# Minibinder mutations against a nuclease A inhibitor family protein

The target is a nuclease A inhibitor family protein from Adhaeribacter.

Target sequence: MENTLDKLKKASEDLMFLSESDYPFETVSFPAEKLRNLEEENLKQALNLPAETTIEKQDLTYFLRNQTRDLPEYSDEEKALAQRFQELEKVLMQELQNVTVFRVGQTQVDAYILGKMVDGNIGGLKTRLIET

Starting binder: HLSPEEREEQIKYLFREGADPRLVRRLREALEAGDGAAARETARILNREYPGEFEEVFDRLLAPFQ

The two are predicted to dock like this:
Amino acid sequence: MENTLDKLKKASEDLMFLSESDYPFETVSFPAEKLRNLEEENLKQALNLPAETTIEKQDLTYFLRNQTRDLPEYSDEEKALAQRFQELEKVLMQELQNVTVFRVGQTQVDAYILGKMVDGNIGGLKTRLIET
Amino acid sequence: HLSPEEREEQIKYLFREGADPRLVRRLREALEAGDGAAARETARILNREYPGEFEEVFDRLLAPFQ
């Protein structure tokens, strides 16, 4: 039986989150003793971030809105990529309870797509985006 | 008539405000190539997908290609 992180790794393999610069996805997880819930203070502590660090929440569908978009003007390759991202969103929603995106920092933003996995631990995917 | 620096600032604004990065890159490439037809077509698609959000940005970027 494939565990949640294996499913996420497969669904995100070779994908790049598209922004001003492109970055890959990587799996992340936290044992329950390191991150009990997704309150901002607890997340900052689990990530070893200063208390003043900016974290912004975002819905998963909104975060992926440009990645999942399929337009008539897209090439076959771009349409296939959009389908890959649509499937990734579906797998994230299926595998993670209450999935939420946490955008950490400014300009060079680490984006954590996190939720509760079936084993009770918090996990998901991390990527990066540039917003200059 | 934007300077090259001002043009790049407008392109970065599009990325920052969440316009589709594939279309923004297509627009940037068309502008750099001096391809007014491709730039106008890409702006048309962006205006369709983001109605009312970026019209003035595209007017500024496309001014040399009227």
């Amino acid at each position: 039986m494939e565990n949640t992180l294996d499913k996420l790794k497969k669904a995100s393999e070779d994908l790049m989150f598209l922004s001003e610069s492109d970055y890959p996805f990587e799996t992340v997880s936290f044992p329950a003793e390191k991150l009990r819930n997704l309150e901002e203070e607890n997340l900052k502590q689990a990530l070893n971030l200063p208390a003043e660090t900016t974290i912004e929440k975002q819905d998963l569908t909104y975060f992926l809105r440009n990645q999942t978009r399929d337009l008539p003007e897209y090439s076959d390759e771009e349409k296939a990529l959009a389908q890959r991202f649509q499937e990734l969103e579906k797998v994230l929603m299926q595998e993670l309870q209450n999935v939420t995106v946490f955008r950490v920092g400014q300009t060079q933003v680490d984006a954590y797509i996190l939720g509760k996995m079936v084993d009770g631990n918090i996990g998901g995917l991390k990527t990066r985006l540039i917003e200059t | 008539h934007l300077s090259p620096e001002e043009r790049e600032e407008q392109i970065k604004y599009l990325f920052r405000e969440g316009a589709d990065p594939r279309l923004v890159r297509r627009l940037r490439e068309a502008l750099e190539a001096g391809d007014g037809a491709a730039a106008r077509e890409t702006a048309r698609i962006l205006n369709r997908e983001y109605p009312g959000e970026f019209e003035e940005v595209f007017d500024r970027l496309l001014a040399p290609f009227q």

All structures and binding changes here are computed predictions, not measurements.

## Candidate 1: I45Y/E49V

The predicted effect of I45Y/E49V is unfavorable for binding, relative to the starting design. Both mutations sit in binder helix 3, where Tyr45 rests against target Glu73 as isoleucine does, and Val49 takes over glutamate's contact with target Leu71. Nearby, binder Arg44 loses its salt bridge to Glu73, which may cost more than is saved by easing the repulsion between Glu73 and binder Glu41. The starting design remains the running best.

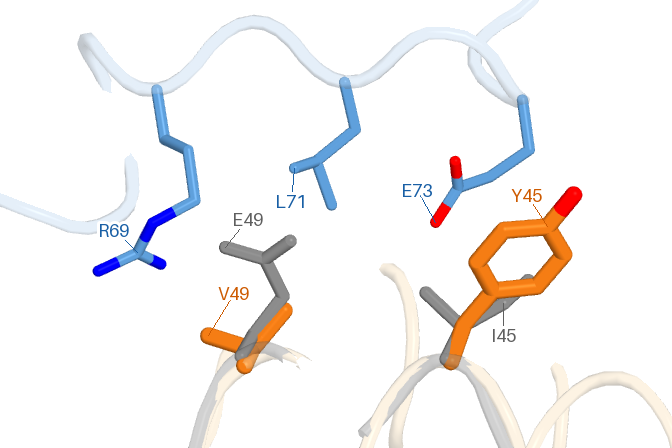
E49V and I45Y beside target Arg69, Leu71 and Glu73, with old side chains in gray, new ones in orange and target residues in blue. Dashes in these pictures mark polar contacts in a single prediction; the text goes by what most predictions agree on, which may be fewer bonds.

## Candidate 2: E49V/V57T/P64E

The binder with E49V/V57T/P64E is expected to bind the target more avidly than the running best. Binder Val49 now lies against target Arg69 as well as Leu71, and binder Asp20 gains contact with target Asn66. Valine plausibly suits the nonpolar surface of a leucine and an arginine's stem. Positions 57 and 64, in binder helix 4, make no lasting target contact before or after, but could act through the fold, so no single mutation gets the credit. All three carry forward.

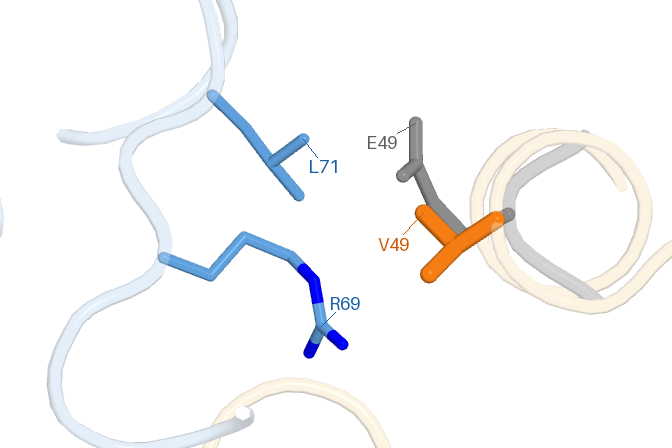
E49V beside target Arg69 and Leu71.

## Candidate 3: K12R/I45D/V49Q

With K12R/I45D/V49Q, the modelled interaction is severely undermined, and no reliable bound arrangement emerges. In the running best, binder Lys12 in helix 1 only grazes target Glu20 and Thr132, binder Ile45 leans on target Glu73, and binder Val49 covers target Arg69 and Leu71. Asp45 would put a negative charge beside Glu73, and Gln49 would make a nonpolar contact more polar. Either could contribute.

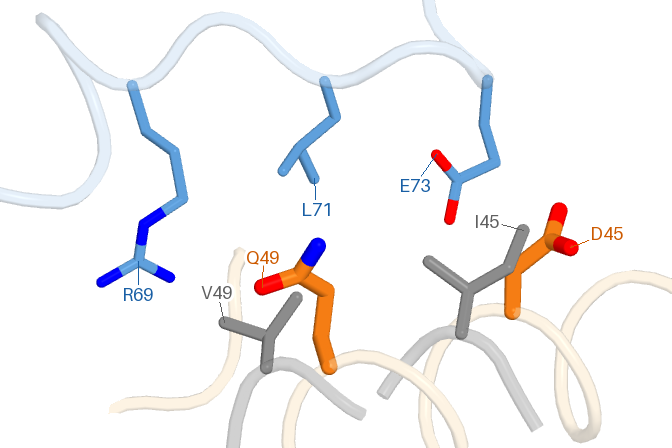
V49Q and I45D near target Arg69, Leu71 and Glu73.

## Candidate 4: D20E/R22M

The D20E/R22M variant is predicted to bind far more weakly than the running best. Binder Asp20, in the loop before helix 2, forms a salt bridge with target Arg69. The longer Glu20 loses it, though it still touches target Asn66 and hydrogen bonds to target Tyr74. In binder helix 2, Met22 stays against target Leu18 and Tyr74 and reaches Glu78, but lacks arginine's hydrogen bonds to the target backbone at Asn66 and Arg69. Either loss could matter.

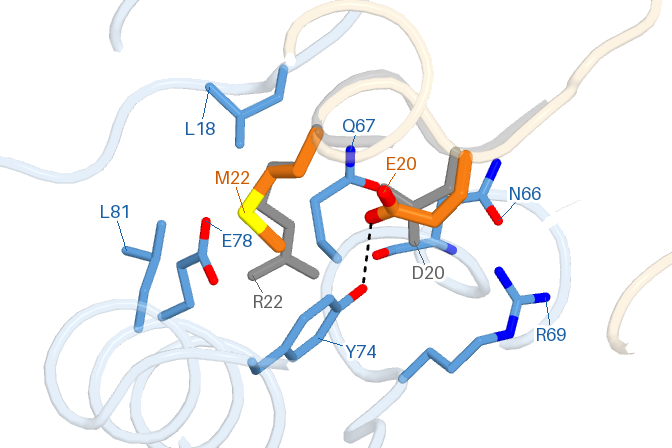
R22M and D20E among target Leu18, Asn66, Arg69, Tyr74 and Glu78.

## Candidate 5: R22I/F58L

For R22I/F58L, the computed effect is favorable for binding. Like methionine, binder Ile22 gives up arginine's backbone hydrogen bonds and nestles against target Leu18, Tyr74 and Glu78. Binder Arg26 gains a hydrogen bond to the backbone of target Glu73, while binder Asp20 slips away from target Asn66. Binder position 58 in helix 4 stays off the interface, and its share of the gain is unknown.

A hydrophobic residue therefore seems to suit position 22, which casts suspicion on D20E in candidate 4. Both R22I and F58L carry forward.

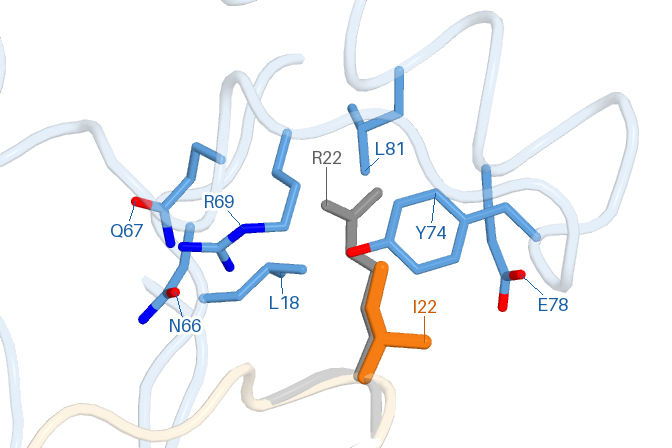
R22I among target Leu18, Asn66, Arg69, Tyr74 and Glu78.

## Candidate 6: K12E/I22D

The binder with K12E/I22D is expected to bind much less avidly than the running best, and it cannot be placed on the target with confidence. Binder Asp22 would bring a charge into the hydrophobic site at target Leu18 and Tyr74, next to the target's acidic Glu78. Binder Glu12, replacing a lysine at the rim, might also repel target Glu20.

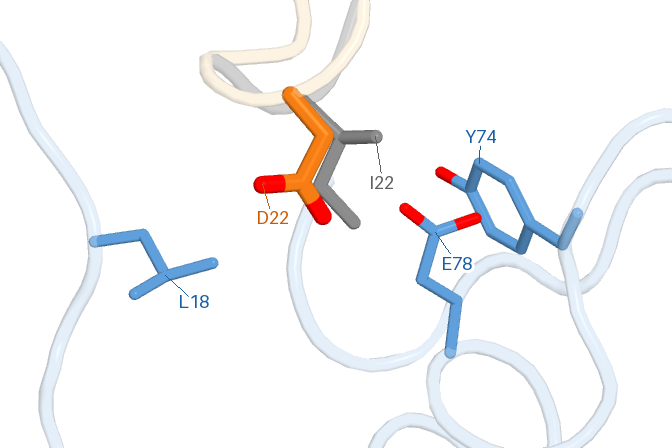
I22D, laid onto the earlier design's pose, with target Leu18, Tyr74 and Glu78.

## Candidate 7: P21A/R48L

Due to P21A/R48L, the predicted interaction is undermined. Pro21, at the start of binder helix 2, fits against target Leu18, Ser19 and Asn66, and the smaller alanine no longer reaches Asn66. In binder helix 3, Leu48 only brushes target Glu73, where arginine makes a salt bridge. Binder Asp20 regains contact with Asn66, apparently too little to offset these losses.

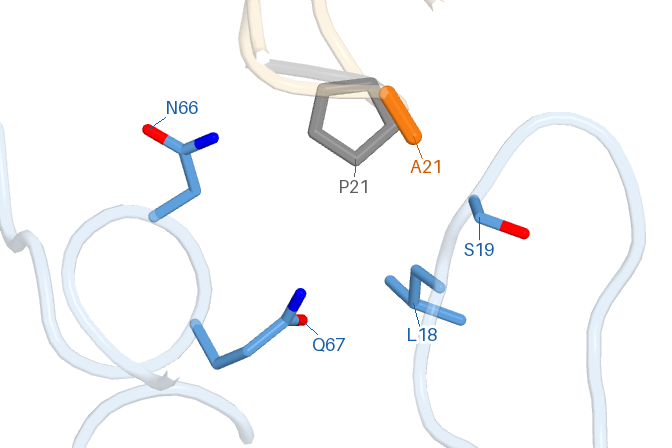
P21A beside target Leu18, Ser19, Asn66 and Gln67.

## Candidate 8: F15A/P21D

Set against the running best, the F15A/P21D variant is predicted to bind far more weakly, with no dependable model of the complex. Ala15 removes the ring with which binder helix 1 covers target Ser19 and Glu20. Binder Asp21 replaces a rigid, nonpolar ring with a charge beside target Leu18. Lost surface contact and the cost of burying a carboxylate are both plausible causes.

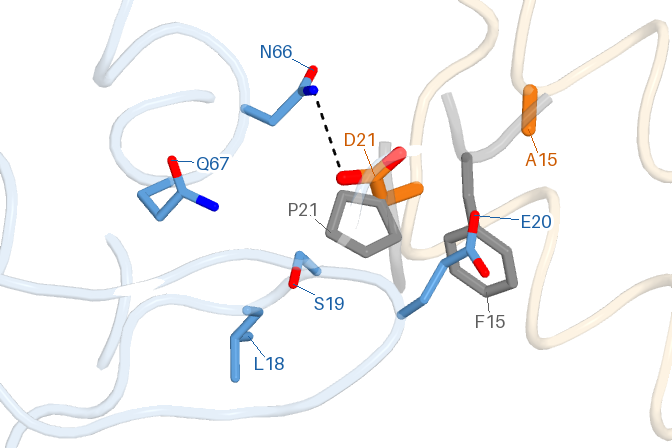
P21D and F15A near target Leu18, Ser19, Glu20 and Asn66.

## Candidate 9: R25E/R26K

The predicted effect of R25E/R26K is strongly unfavorable for binding. Arg25 in binder helix 2 hydrogen bonds to the backbone of target Ser19 and pairs with target Asp22, whereas Glu25 holds no lasting contact. Binder Lys26 keeps the salt bridge to target Glu78 but drops the backbone bond to target Glu73.

Elsewhere, binder Asp20 and Leu23 gain contact with target Asn66 and Leu71 respectively, and binder Ile22 leaves Glu78. The charge reversal facing Asp22 looks the likelier cause, though it is not tested alone.

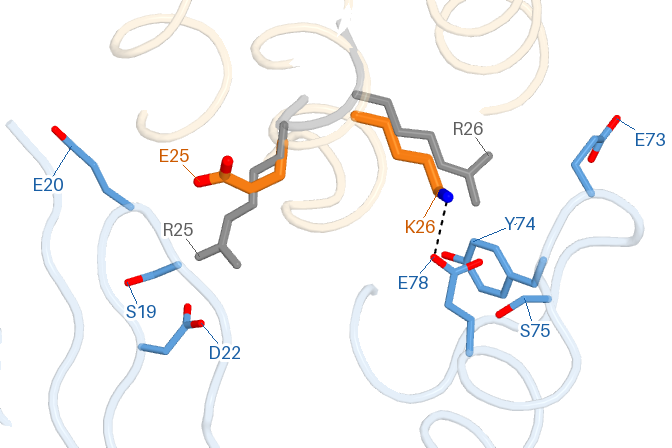
R26K and R25E near target Ser19, Asp22, Glu73 and Glu78.

## Candidate 10: Y13A/R26K

The binder with Y13A/R26K is expected to bind more avidly than the running best. Binder Lys26 again pairs with target Glu78 and forgoes the backbone bond to target Glu73, while binder Asp20 settles against target Asn66 and binder Leu23 against target Leu71. Position 13 in binder helix 1 has no persistent target contact as either residue, so any effect there is probably indirect.

Lysine's presence in this design strengthens the case against R25E in candidate 9. Y13A and R26K carry forward.

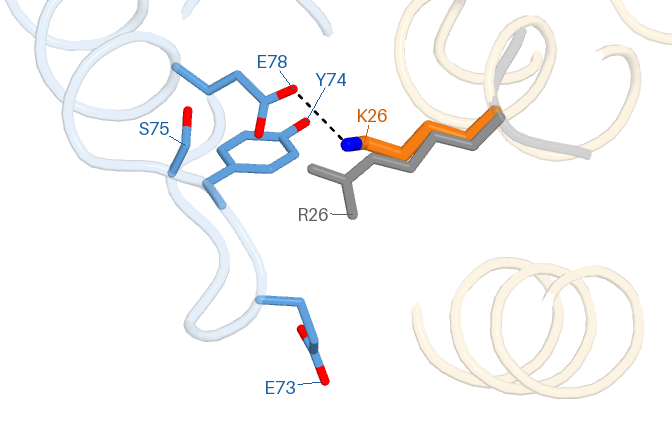
R26K beside target Glu73, Tyr74, Ser75 and Glu78.

## Candidate 11: Q10E/K26R

With Q10E/K26R, the computed strength of the interaction is essentially undisturbed. Binder Arg26 keeps the salt bridge to target Glu78 and recovers the backbone bond to target Glu73, but the contacts just gained by binder Asp20 and Leu23 disappear. Position 10 in binder helix 1 remains clear of the target. The trade appears roughly even, suggesting that either positive residue serves at position 26. Neither mutation is kept.

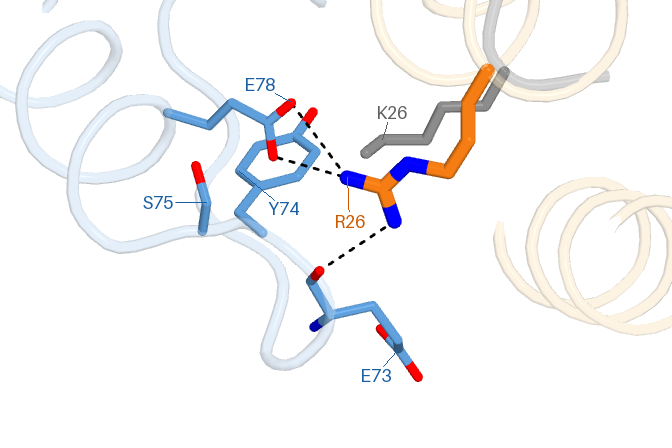
K26R beside target Glu73, Tyr74, Ser75 and Glu78.

## Candidate 12: D20E/K26E

The D20E/K26E variant is predicted to bind far more weakly than the running best, and its placement on the target is uncertain. Binder Glu26 would face target Glu78 with a like charge where lysine forms a salt bridge. Binder Glu20 repeats the lengthening that accompanies loss of the bridge to target Arg69 in candidate 4, so both charge pairs may be broken.

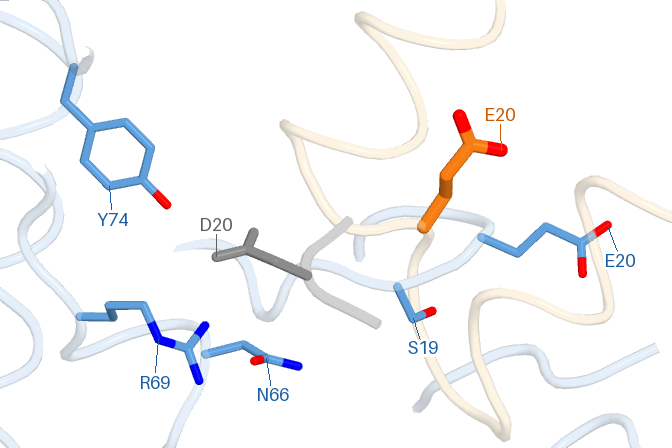
D20E, laid onto the earlier design's pose, with target Asn66, Arg69 and Tyr74.

## Candidate 13: D20V/I45R

For D20V/I45R, the modelled effect is strongly unfavorable for binding. Binder Val20 touches target Leu71 and Tyr74, but cannot make aspartate's salt bridge to target Arg69 or its hydrogen bond to Tyr74. Binder Arg45 leaves target Glu73 to pair with target Glu78.

The interface seems to shift. Binder Arg16, Gly18 and Leu23 lose their respective links to target Thr132, Asn66 and Leu71, while binder Arg25 gains contacts with target Leu18, Glu20 and Ser21. The new contacts apparently cannot replace the original polar network.

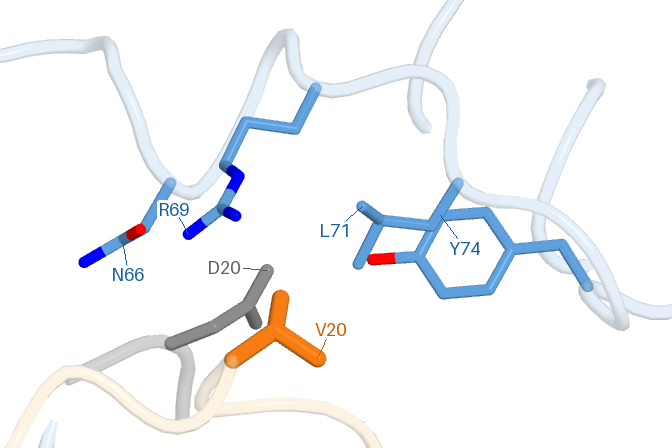
D20V among target Asn66, Arg69, Leu71 and Tyr74.

## Candidate 14: K26R/I45R

The binder with K26R/I45R is expected to bind much less avidly than the running best. Binder Arg26 retains the bridge to target Glu78, and binder Arg45 lies along target Glu73 as isoleucine does, without forming a salt bridge. Binder Leu23 loses target Leu71, and binder Glu41 is no longer near Glu73. These modest changes do not explain so large a drop. Since K26R is tolerated in candidate 11, I45R is the likelier cause.

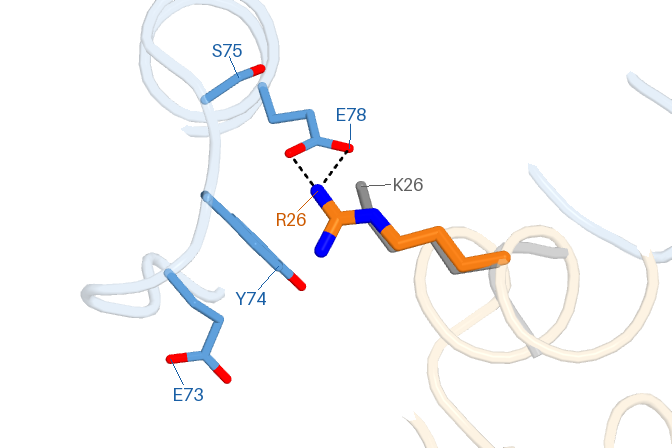
K26R near target Glu73, Tyr74, Ser75 and Glu78.

## Candidate 15: I22V/K26H

Due to I22V/K26H, the predicted interaction is undermined. Binder Val22, a carbon smaller than isoleucine, still meets target Tyr74 and Glu78 but falls short of Leu18. Binder His26 offers Glu78 a hydrogen bond in place of a salt bridge, and binder Pro21 loses touch with target Ser19. A looser hydrophobic fit and weaker charge pairing may both contribute.

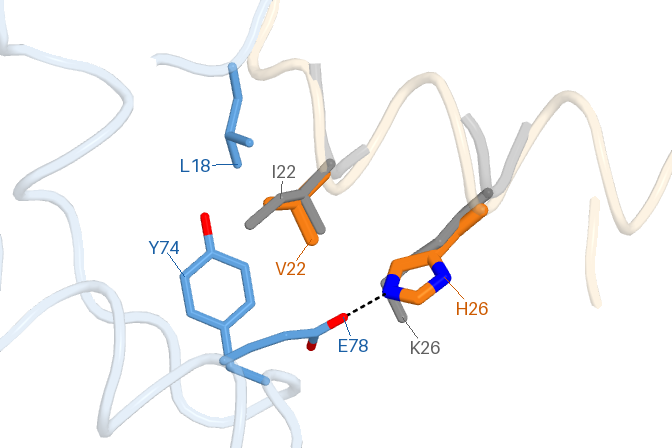
I22V and K26H beside target Leu18, Tyr74 and Glu78.

## Candidate 16: A19L/R25Y

Compared with the running best, the A19L/R25Y variant is computed to bind more weakly. Binder Tyr25 preserves the backbone hydrogen bond to target Ser19 and adds contact with target Leu18, but has no charge to pair with target Asp22. Leu19 in the binder loop merely skims target Asn66, as alanine does. Binder Pro21 also loses target Ser19, and binder Tyr50 its hydrogen bond to target Arg69, so the missing salt bridge may be only part of the cost.

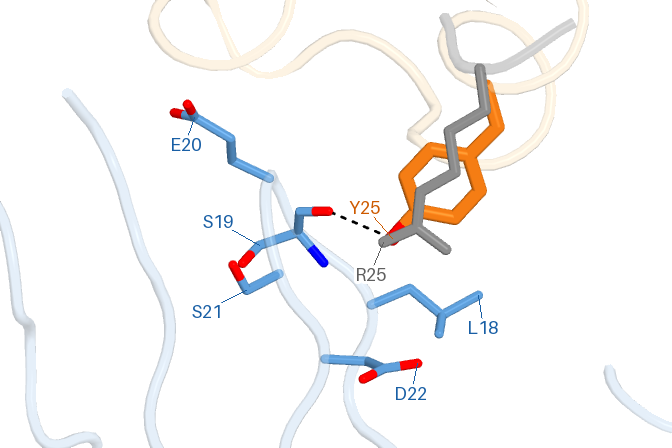
R25Y beside target Leu18, Ser19 and Asp22.

## Candidate 17: F15L/P21I/E41F

The predicted effect of F15L/P21I/E41F is strongly unfavorable for binding. Binder Leu15 reaches target Glu20 but no longer Ser19, and binder Ile21 holds target Leu18 and Ser19 but loses Asn66. Removing proline may also loosen the start of helix 2. In binder helix 3, Phe41 replaces a like-charge approach to target Glu73 with a neutral contact, but any benefit appears outweighed.

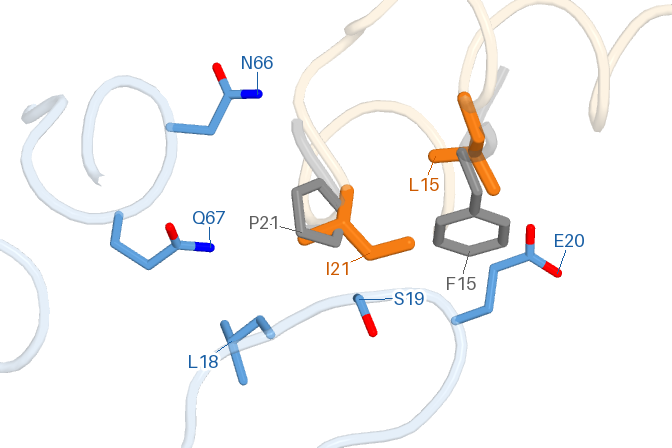
P21I and F15L near target Leu18, Ser19, Glu20 and Asn66.

## Candidate 18: F15W/I22A/I45V

The binder with F15W/I22A/I45V is expected to bind far less avidly than the running best. Despite its size, binder Trp15 meets target Glu20 and misses Ser19. Binder Ala22 loses target Tyr74 and Glu78 and scarcely reaches Leu18, while binder Asp20 loses its hydrogen bond to Tyr74. Binder Val45 maintains contact with target Glu73. Emptying the hydrophobic site at position 22 is a plausible cause, though the mutations are not separated.

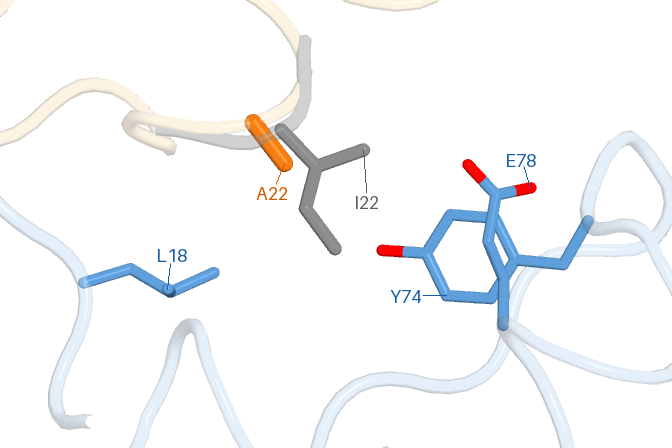
I22A beside target Leu18, Tyr74 and Glu78.

## Overall design: Y13A/R22I/R26K/E49V/V57T/F58L/P64E

The overall best is candidate 10, which includes the mutations of candidates 2 and 5. It is predicted to bind far better than the starting design, and its interface is modelled with confidence.

Final binder: HLSPEEREEQIKALFREGADPILVRKLREALEAGDGAAARETARILNRVYPGEFEETLDRLLAEFQ

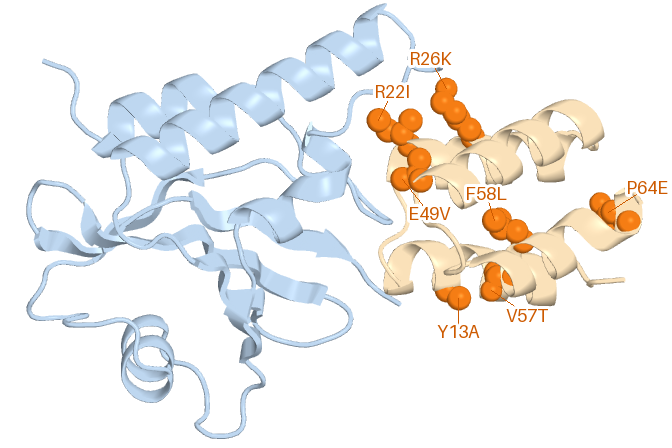
The whole final complex, with the target in pale blue, the binder in pale orange and side chains that differ from the start as orange spheres.

## What this target wants from a binder

The predictions favor an interface centered on the binder's first loop and helix 2, although every preference is inferred from mutations made in combination. Binder position 20 does best as aspartate, linking target Arg69 and Tyr74, and position 21 as proline, fitted against target Leu18, Ser19 and Asn66. At binder position 22, isoleucine supplies enough hydrophobic bulk to span target Leu18 and Tyr74. Positive charges meet the surrounding acids: binder Arg25 pairs with target Asp22, lysine or arginine at binder position 26 with target Glu78, and binder Arg48 with target Glu73.

Around this center, the favored binder has Phe15 over target Ser19 and Glu20, Ile45 against target Glu73, and Val49 against target Arg69 and Leu71. Binder Arg16, Gly18 and Tyr50 supply hydrogen bonds, but no alternatives are tested there.

The predictions disfavor designs with acidic residues at binder positions 21, 22, 25, 26 or 45, a longer or nonpolar replacement for Asp20, a smaller residue than isoleucine at 22, or substitutions of Phe15 or Pro21. Positive charge is not favored everywhere near the target's acids either, as both candidates with arginine at binder position 45 are predicted to bind far more weakly.